The starting design is a nanobody that sits across helices, strands and a loop of its target, a NIPSNAP domain-containing protein from Actinomycetes. All structures and binding outcomes described here come from computation, and none has been measured.

Target sequence: MIAELRFYTITPGHTQALLDQFTNTSLPLFAKHGIAAGGPWLRRLTKGEQLVYLLEFADEDDRQRRWTAFREDPEWREVVASGAGQVPHVAGSEIVELIR

Starting nanobody: QVQLVESGGGLVQPGGSLRLSCAASGFIFSDSFMNWYRQVPGQGLEWVTSISDKGKTKYADSVKGRFTVSRDNPKSTVSLQMNSLKPEDTGVYYCMALALSRGQGYHWGQGTQVTVSS

This is the structural model for those sequences.
Amino acid sequence: MIAELRFYTITPGHTQALLDQFTNTSLPLFAKHGIAAGGPWLRRLTKGEQLVYLLEFADEDDRQRRWTAFREDPEWREVVASGAGQVPHVAGSEIVELIR
Amino acid sequence: QVQLVESGGGLVQPGGSLRLSCAASGFIFSDSFMNWYRQVPGQGLEWVTSISDKGKTKYADSVKGRFTVSRDNPKSTVSLQMNSLKPEDTGVYYCMALALSRGQGYHWGQGTQVTVSS
């Protein structure tokens, strides 16, 4: 099993907007593609906040297959395209891979 | 490590031109949406333009017709040709990648200063 522990540094003032996008758009898309998701959680930093969530995959082949399908999903690509012209809710991201 | 390095900024007179470049490494560049943003003094970030992984472009109304974004996937670069520059185009220009391979990642460069002044 492979997990991705994912950290999004939140653009100042965008916490609720990012939570809404994650809950209403990201989680349904993960479910559509059979990607098990945990969270989200908010992590408080000395300066600002991060949104933290966990994704799980059965193995490397499963991870590759799920991400390839997700990347090509017309629904997801429309979400990405509709974000053009806006200041993004995420100012940076980090992914920590976990294996067991 | 993901790196985005902008270059090509400088001081230019109104009506002049500059070409910005962003060199990318540490991710599959062909599987990315690339963006240019600018930080105007005393304001937040302003979106300038985007180019999709398939080459489709979008522009802010304030730059449409004057700016052209392009990408060179073999060289892992995105460029911004800026013509007919105005004082209001002054700011720090940032390259931003939405890297889609191996899960989505958001990455920013350090920025390059553009100053349009007589």

Numbering runs sequentially along each chain, without an antibody scheme. CDR1 and CDR2 face the target's helical residues: the binder's Asp31 and Asp53 form salt bridges with target Arg71 and Arg77, Phe33 rests on target Val80, and Lys58 hydrogen-bonds to the backbone of target Ala81. CDR3 reaches the strands, where its Tyr106 makes a backbone hydrogen bond with target Ser93. Framework residues Tyr37, Trp47 and Trp108 cover the target's stretch from Ala84 to Ala91. Each step is compared with the parent sequence, the best design up to that point.

Step 1, Asp31Thr + Phe33Trp, is predicted to be beneficial. Thr31 gives up the salt bridge to target Arg71 but stays against that residue, while the larger ring of Trp33 covers target Ala81 as well as Val80. Farther away, the binder's Arg102 gains a salt bridge to target Glu4. Extra nonpolar contact may outweigh the lost charge pair, though neither change is tested alone. Both enter the parent sequence.

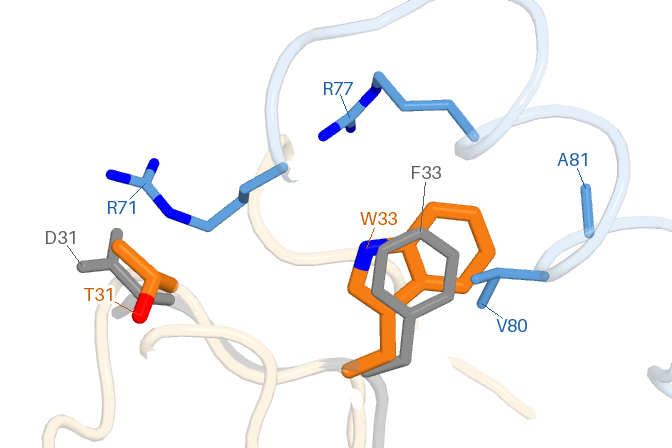
Asp31Thr + Phe33Trp near target Arg71, Arg77, Val80 and Ala81, with old side chains in gray, new ones in orange and target residues in blue. In every panel, a dashed line is a polar contact in that particular model; a bond that most other predictions lack is treated as absent in the text.

In step 2, Lys58Trp ranks far worse and is discarded. The parent's lysine donates a hydrogen bond to the backbone of target Ala81, whereas the variant cannot be placed reliably on the target. A rigid indole is probably a poor substitute for a flexible chain tipped with an amine.

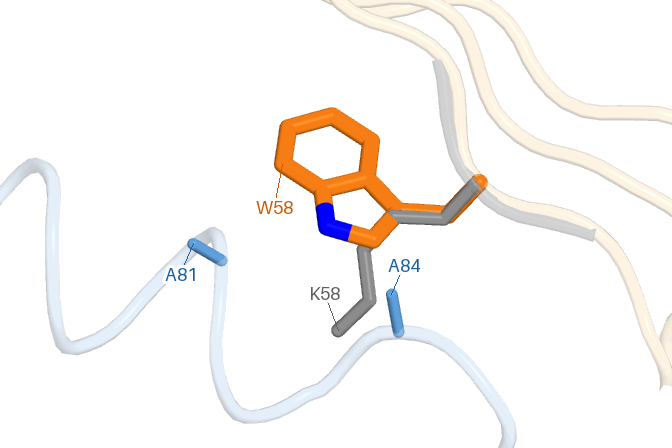
Lys58Trp laid onto the earlier design's pose, beside target Ala81 and Ala84.

Predicted affinity is lower in step 3, with Leu100Gly + Arg102Lys, so the parent sequence stays. Leu100 lies against target Arg71 and Val80, while glycine only grazes Arg71. Lys102 lacks the arginine's salt bridges to target Glu4 and Glu97 and its contact with Trp67, yet remains near the positive Arg63. Either change could account for the decline.

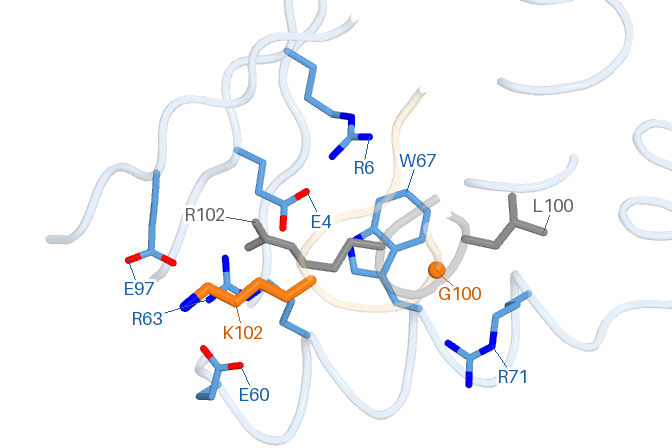
Leu100Gly + Arg102Lys with target Glu4, Arg63, Trp67, Arg71 and Glu97.

Step 4 tries Gln104Trp, which is predicted to destabilize the complex severely and is dropped. Tryptophan keeps the contact with target Trp76 and adds side-chain contact with Tyr8, but its backbone hydrogen bond moves from target Tyr8 to Arg6. The binder's Arg102 also loses its salt bridges and its hold on target Trp67. The bulky ring seems to fit only by rearranging CDR3.

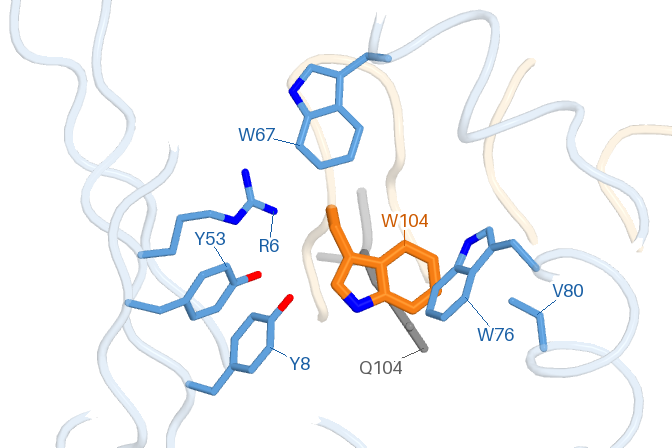
Gln104Trp among target Arg6, Tyr8, Trp67 and Trp76.

Trp33Met + Lys54Glu, step 5, ranks worse and is not kept. Met33 reaches target Val80 but no longer Ala81. Lys54 sits between opposite target charges, pairing with Glu72 while lying against Arg77, and glutamate switches the salt bridge to Arg77. One charge pair thus replaces another as nonpolar coverage shrinks, and the cost cannot be assigned to either change.

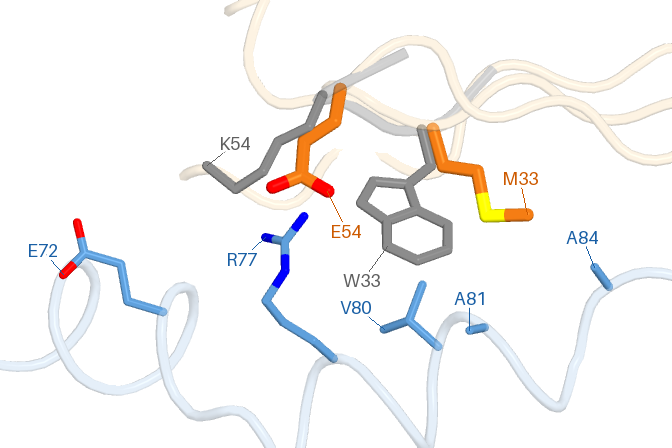
Trp33Met + Lys54Glu near target Glu72, Arg77, Val80 and Ala81.

For step 6, Leu98Val + Ser101Leu, the predicted effect is strongly deleterious, and the parent sequence stands. The original residues make only glancing contacts, Leu98 with target Val80 and Ser101 with target Trp67 and Arg71. The variant has no dependable binding geometry. Such light contacts do not explain the result, so these residues may instead help shape CDR3.

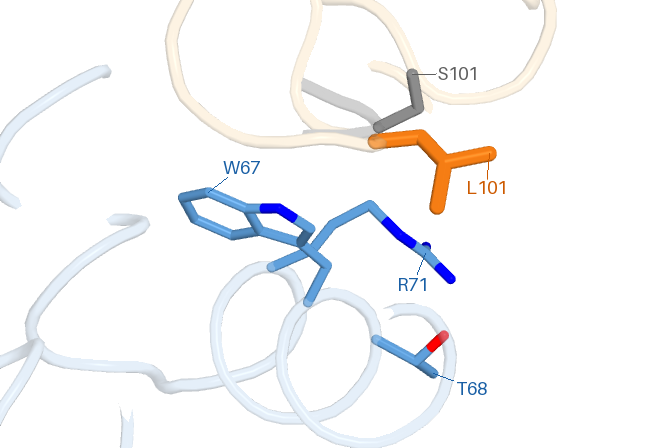
Ser101Leu beside target Trp67, Thr68 and Arg71.

Step 7 is Thr31Ile, and predicted affinity is much lower. Both side chains lie against target Arg71, so the contacts offer no explanation. Isoleucine replaces a hydroxyl with a larger hydrocarbon group, which may suit this charged neighbor poorly. Threonine stays.

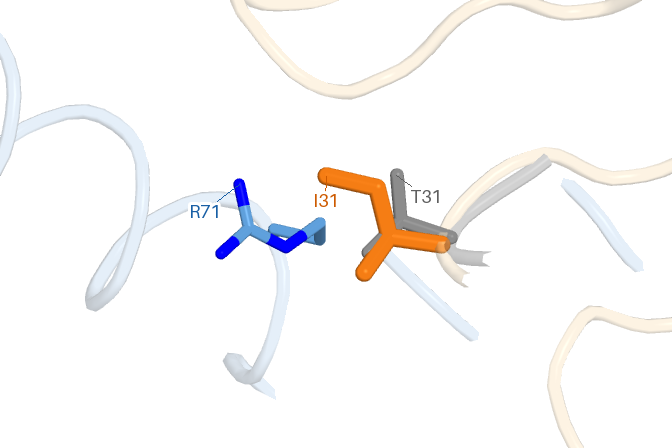
Thr31Ile next to target Arg71.

With Asp53Tyr + Lys58Phe, step 8 ranks far below the parent sequence and is set aside. The changes remove the charge that pairs Asp53 with target Arg77 and the amine that bonds Lys58 to target Ala81, and the resulting placement is uncertain. This agrees with step 2 in suggesting that position 58 tolerates rings poorly, but leaves the role of Asp53 unresolved.

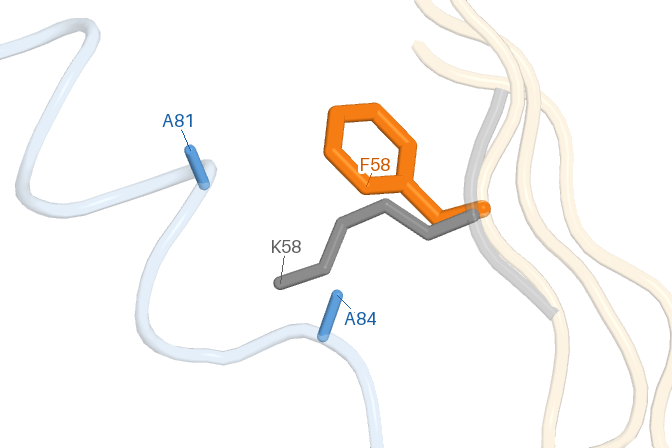
Lys58Phe laid onto the earlier design's pose, near target Ala81 and Ala84.

Arg102Tyr, in step 9, is predicted to be neutral. Tyrosine forfeits the salt bridges to target Glu4 and Glu97, but removes a positive charge near target Arg63 and lies against Arg63 and Gln64. Elsewhere, the binder's Gln104 leaves target Tyr8 and Trp76, while Trp33, Leu98 and Leu100 gain helical contacts. Gains and losses appear to cancel, and arginine is retained.

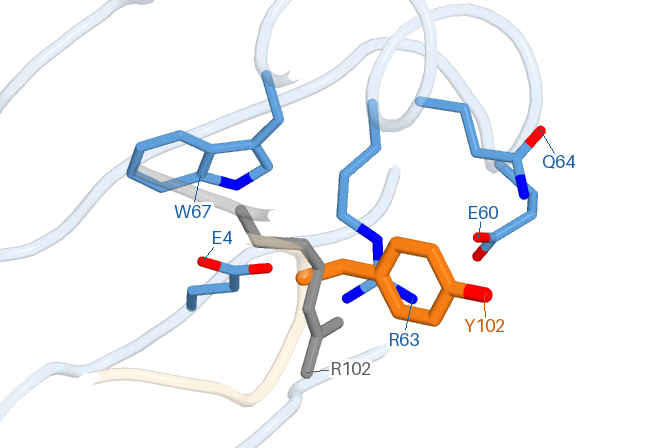
Arg102Tyr, with the old binder laid onto the new pose, near target Glu4, Arg63, Gln64 and Trp67.

Step 10 introduces Lys54Arg + Tyr106Leu, and predicted affinity is higher. Arg54 repeats the lysine's interactions with target Glu72 and Arg77. Leu106 keeps hydrogen bonding to target Ser93 and contact with Val90, while trading Tyr8 and Gly92 for Pro88. An aliphatic side chain plausibly suits this proline and valine patch, although the arginine may also contribute. The pair is carried forward.

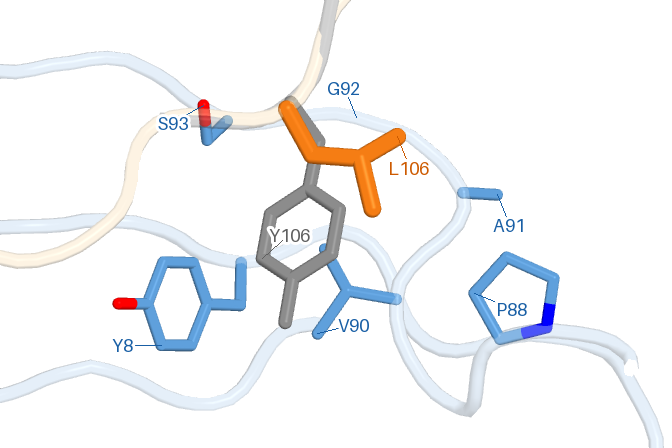
Tyr106Leu among target Tyr8, Pro88, Val90, Gly92 and Ser93.

Leu100Thr + Leu106Met is predicted to be highly deleterious in step 11, and both leucines stay. In the parent sequence, Leu100 covers target Val80 and Leu106 covers target Pro88 and Val90, but the variant finds no convincing fit. Threonine is shorter and more polar, and methionine is more flexible, so either could loosen a nonpolar contact.

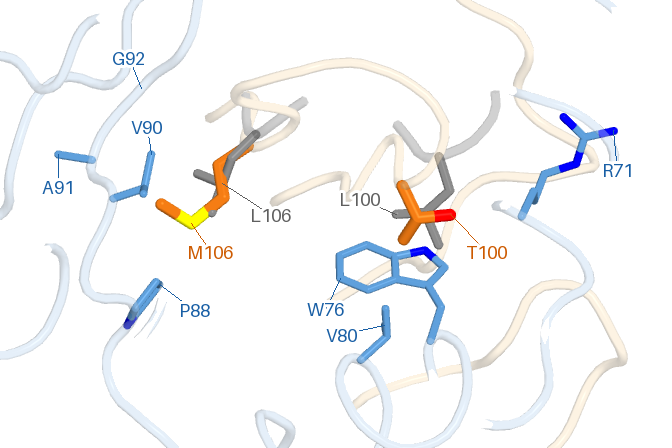
Leu100Thr + Leu106Met laid onto the earlier design's pose, with target Val80, Pro88 and Val90.

Step 12, Ser101Gly + Arg102His, ranks much worse and is rejected. Position 101 loses its backbone hydrogen bond to target Arg71. Histidine merely brushes target Glu4 and Trp67, without the arginine's salt bridge or backbone bond to target Arg6. A more flexible backbone and a shorter reach may together release this part of CDR3.

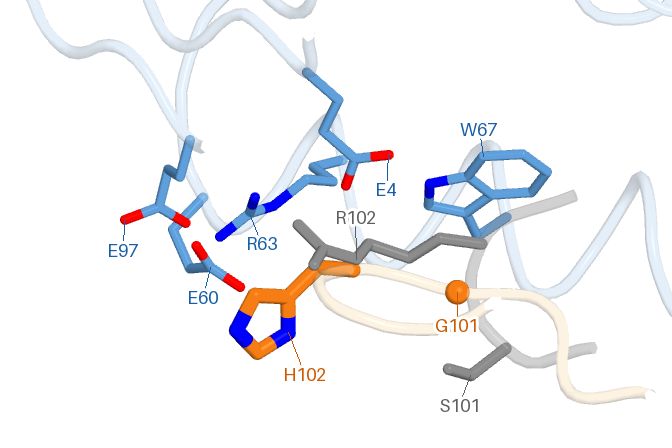
Ser101Gly + Arg102His, with the old binder laid onto the new pose, near target Glu4, Arg63 and Trp67.

The change in step 13, Gln104Met, is predicted to stabilize the complex and joins the parent sequence. Methionine preserves the backbone hydrogen bond to target Tyr8 and the contact with Trp76, so the contacts alone do not show why it helps. A nonpolar side chain probably suits these aromatic neighbors better than an amide, provided it is slender, unlike the tryptophan of step 4.

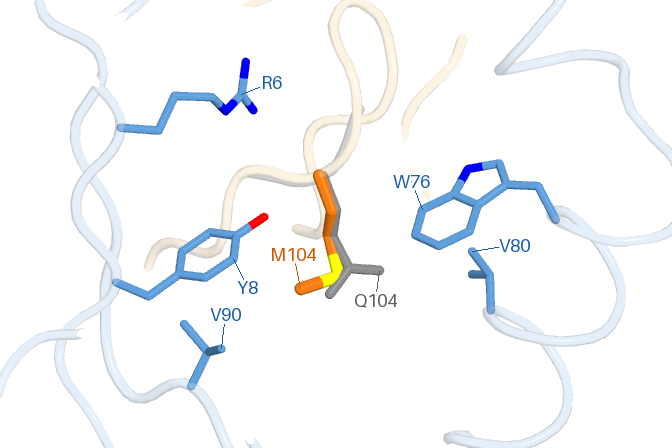
Gln104Met among target Arg6, Tyr8, Trp76 and Val80.

In step 14, Arg102Asn gives a far lower predicted affinity, so arginine remains. Asparagine keeps the backbone bond to target Arg6 and the contact with Trp67, but loses the salt bridge to Glu4. Since tyrosine is tolerated in an earlier parent, charge cannot be the whole story. The position may need either the salt bridge or a side chain large enough to make other contacts.

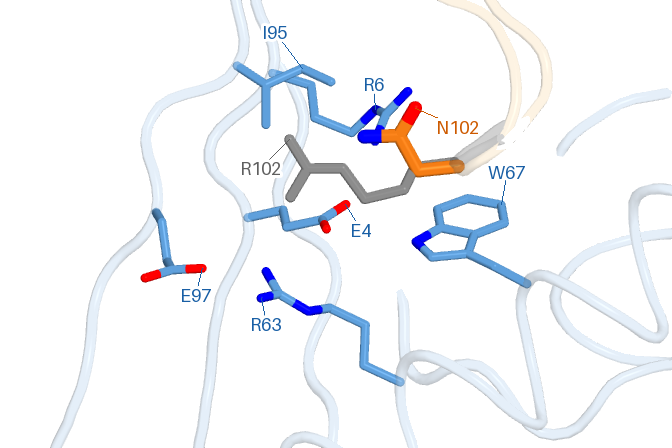
Arg102Asn near target Glu4, Arg6, Arg63 and Trp67.

Thr31Asp + Gly103Arg, step 15, is predicted to destabilize the complex greatly and is not adopted. Asp31 touches target Arg71 without recovering the starting salt bridge. Gly103 lightly contacts target Arg6, Trp67, Phe70 and Trp76, whereas arginine brings a positive charge near Arg63. The binder's Leu100, Ser101 and Arg102 also lose interactions, which suggests a disturbed CDR3, though neither change is isolated.

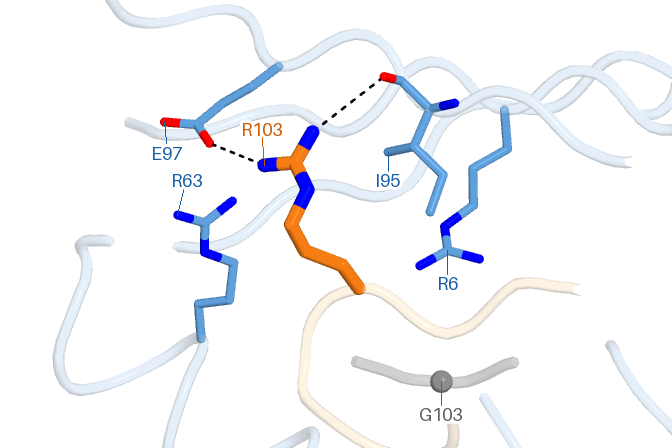
Gly103Arg, with the old binder laid onto the new pose, near target Arg6, Arg63, Ile95 and Glu97.

Step 16 combines Trp33Met + Met96Trp and ranks far worse, leaving the parent sequence unchanged. The changes remove the ring that covers target Val80 and Ala81 and add bulk where Met96 just reaches target Pro88. No trustworthy arrangement emerges. Met33 is compatible with a defined pose in step 5, so crowding by Trp96 is a plausible but untested contributor.

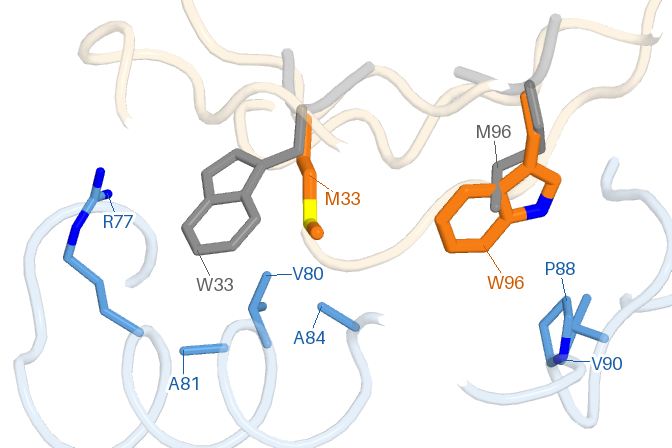
Trp33Met + Met96Trp near target Val80, Ala81, Pro88 and Val90.

The best design is the one from step 13, carrying Asp31Thr + Phe33Trp + Lys54Arg + Gln104Met + Tyr106Leu. It ranks far better than the start, and its interface is predicted with confidence.

Final nanobody: QVQLVESGGGLVQPGGSLRLSCAASGFIFSTSWMNWYRQVPGQGLEWVTSISDRGKTKYADSVKGRFTVSRDNPKSTVSLQMNSLKPEDTGVYYCMALALSRGMGLHWGQGTQVTVSS

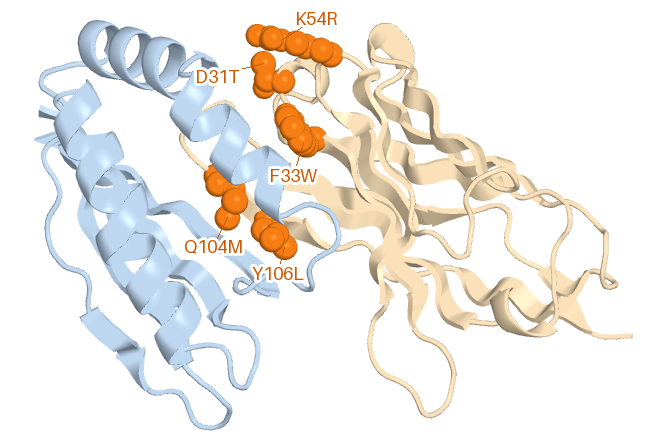
The whole final complex, with the target in pale blue, the binder in pale orange and side chains that differ from the start as orange spheres.

Against this target, the predictions favor well-fitted nonpolar side chains: Trp33 and Leu100 over target Val80, Met104 against target Trp76, and Leu106 on target Pro88 and Val90. Of these, only Met104 is supported by a change made alone. CDR3 also holds on through backbone hydrogen bonds to target Arg6, Tyr8, Arg71 and Ser93, while framework Tyr37, Trp47 and Trp108, never varied, cover the target from Gly85 to Ala91.

Around these contacts, the favored design is polar. Thr31 lies beside target Arg71, Asp53 and Arg54 pair with target Arg77 and Glu72, and Lys58 reaches the backbone of target Ala81. Position 102 takes arginine to pair with target Glu4, with tyrosine a comparable option in the one background tested.

The predictions argue against aromatic rings at binder position 58, tryptophan at 104, isoleucine at 31 and asparagine at 102. Paired changes add weaker warnings against shrinking Trp33 or Leu100 and against enlarging Met96, Ser101 or Gly103.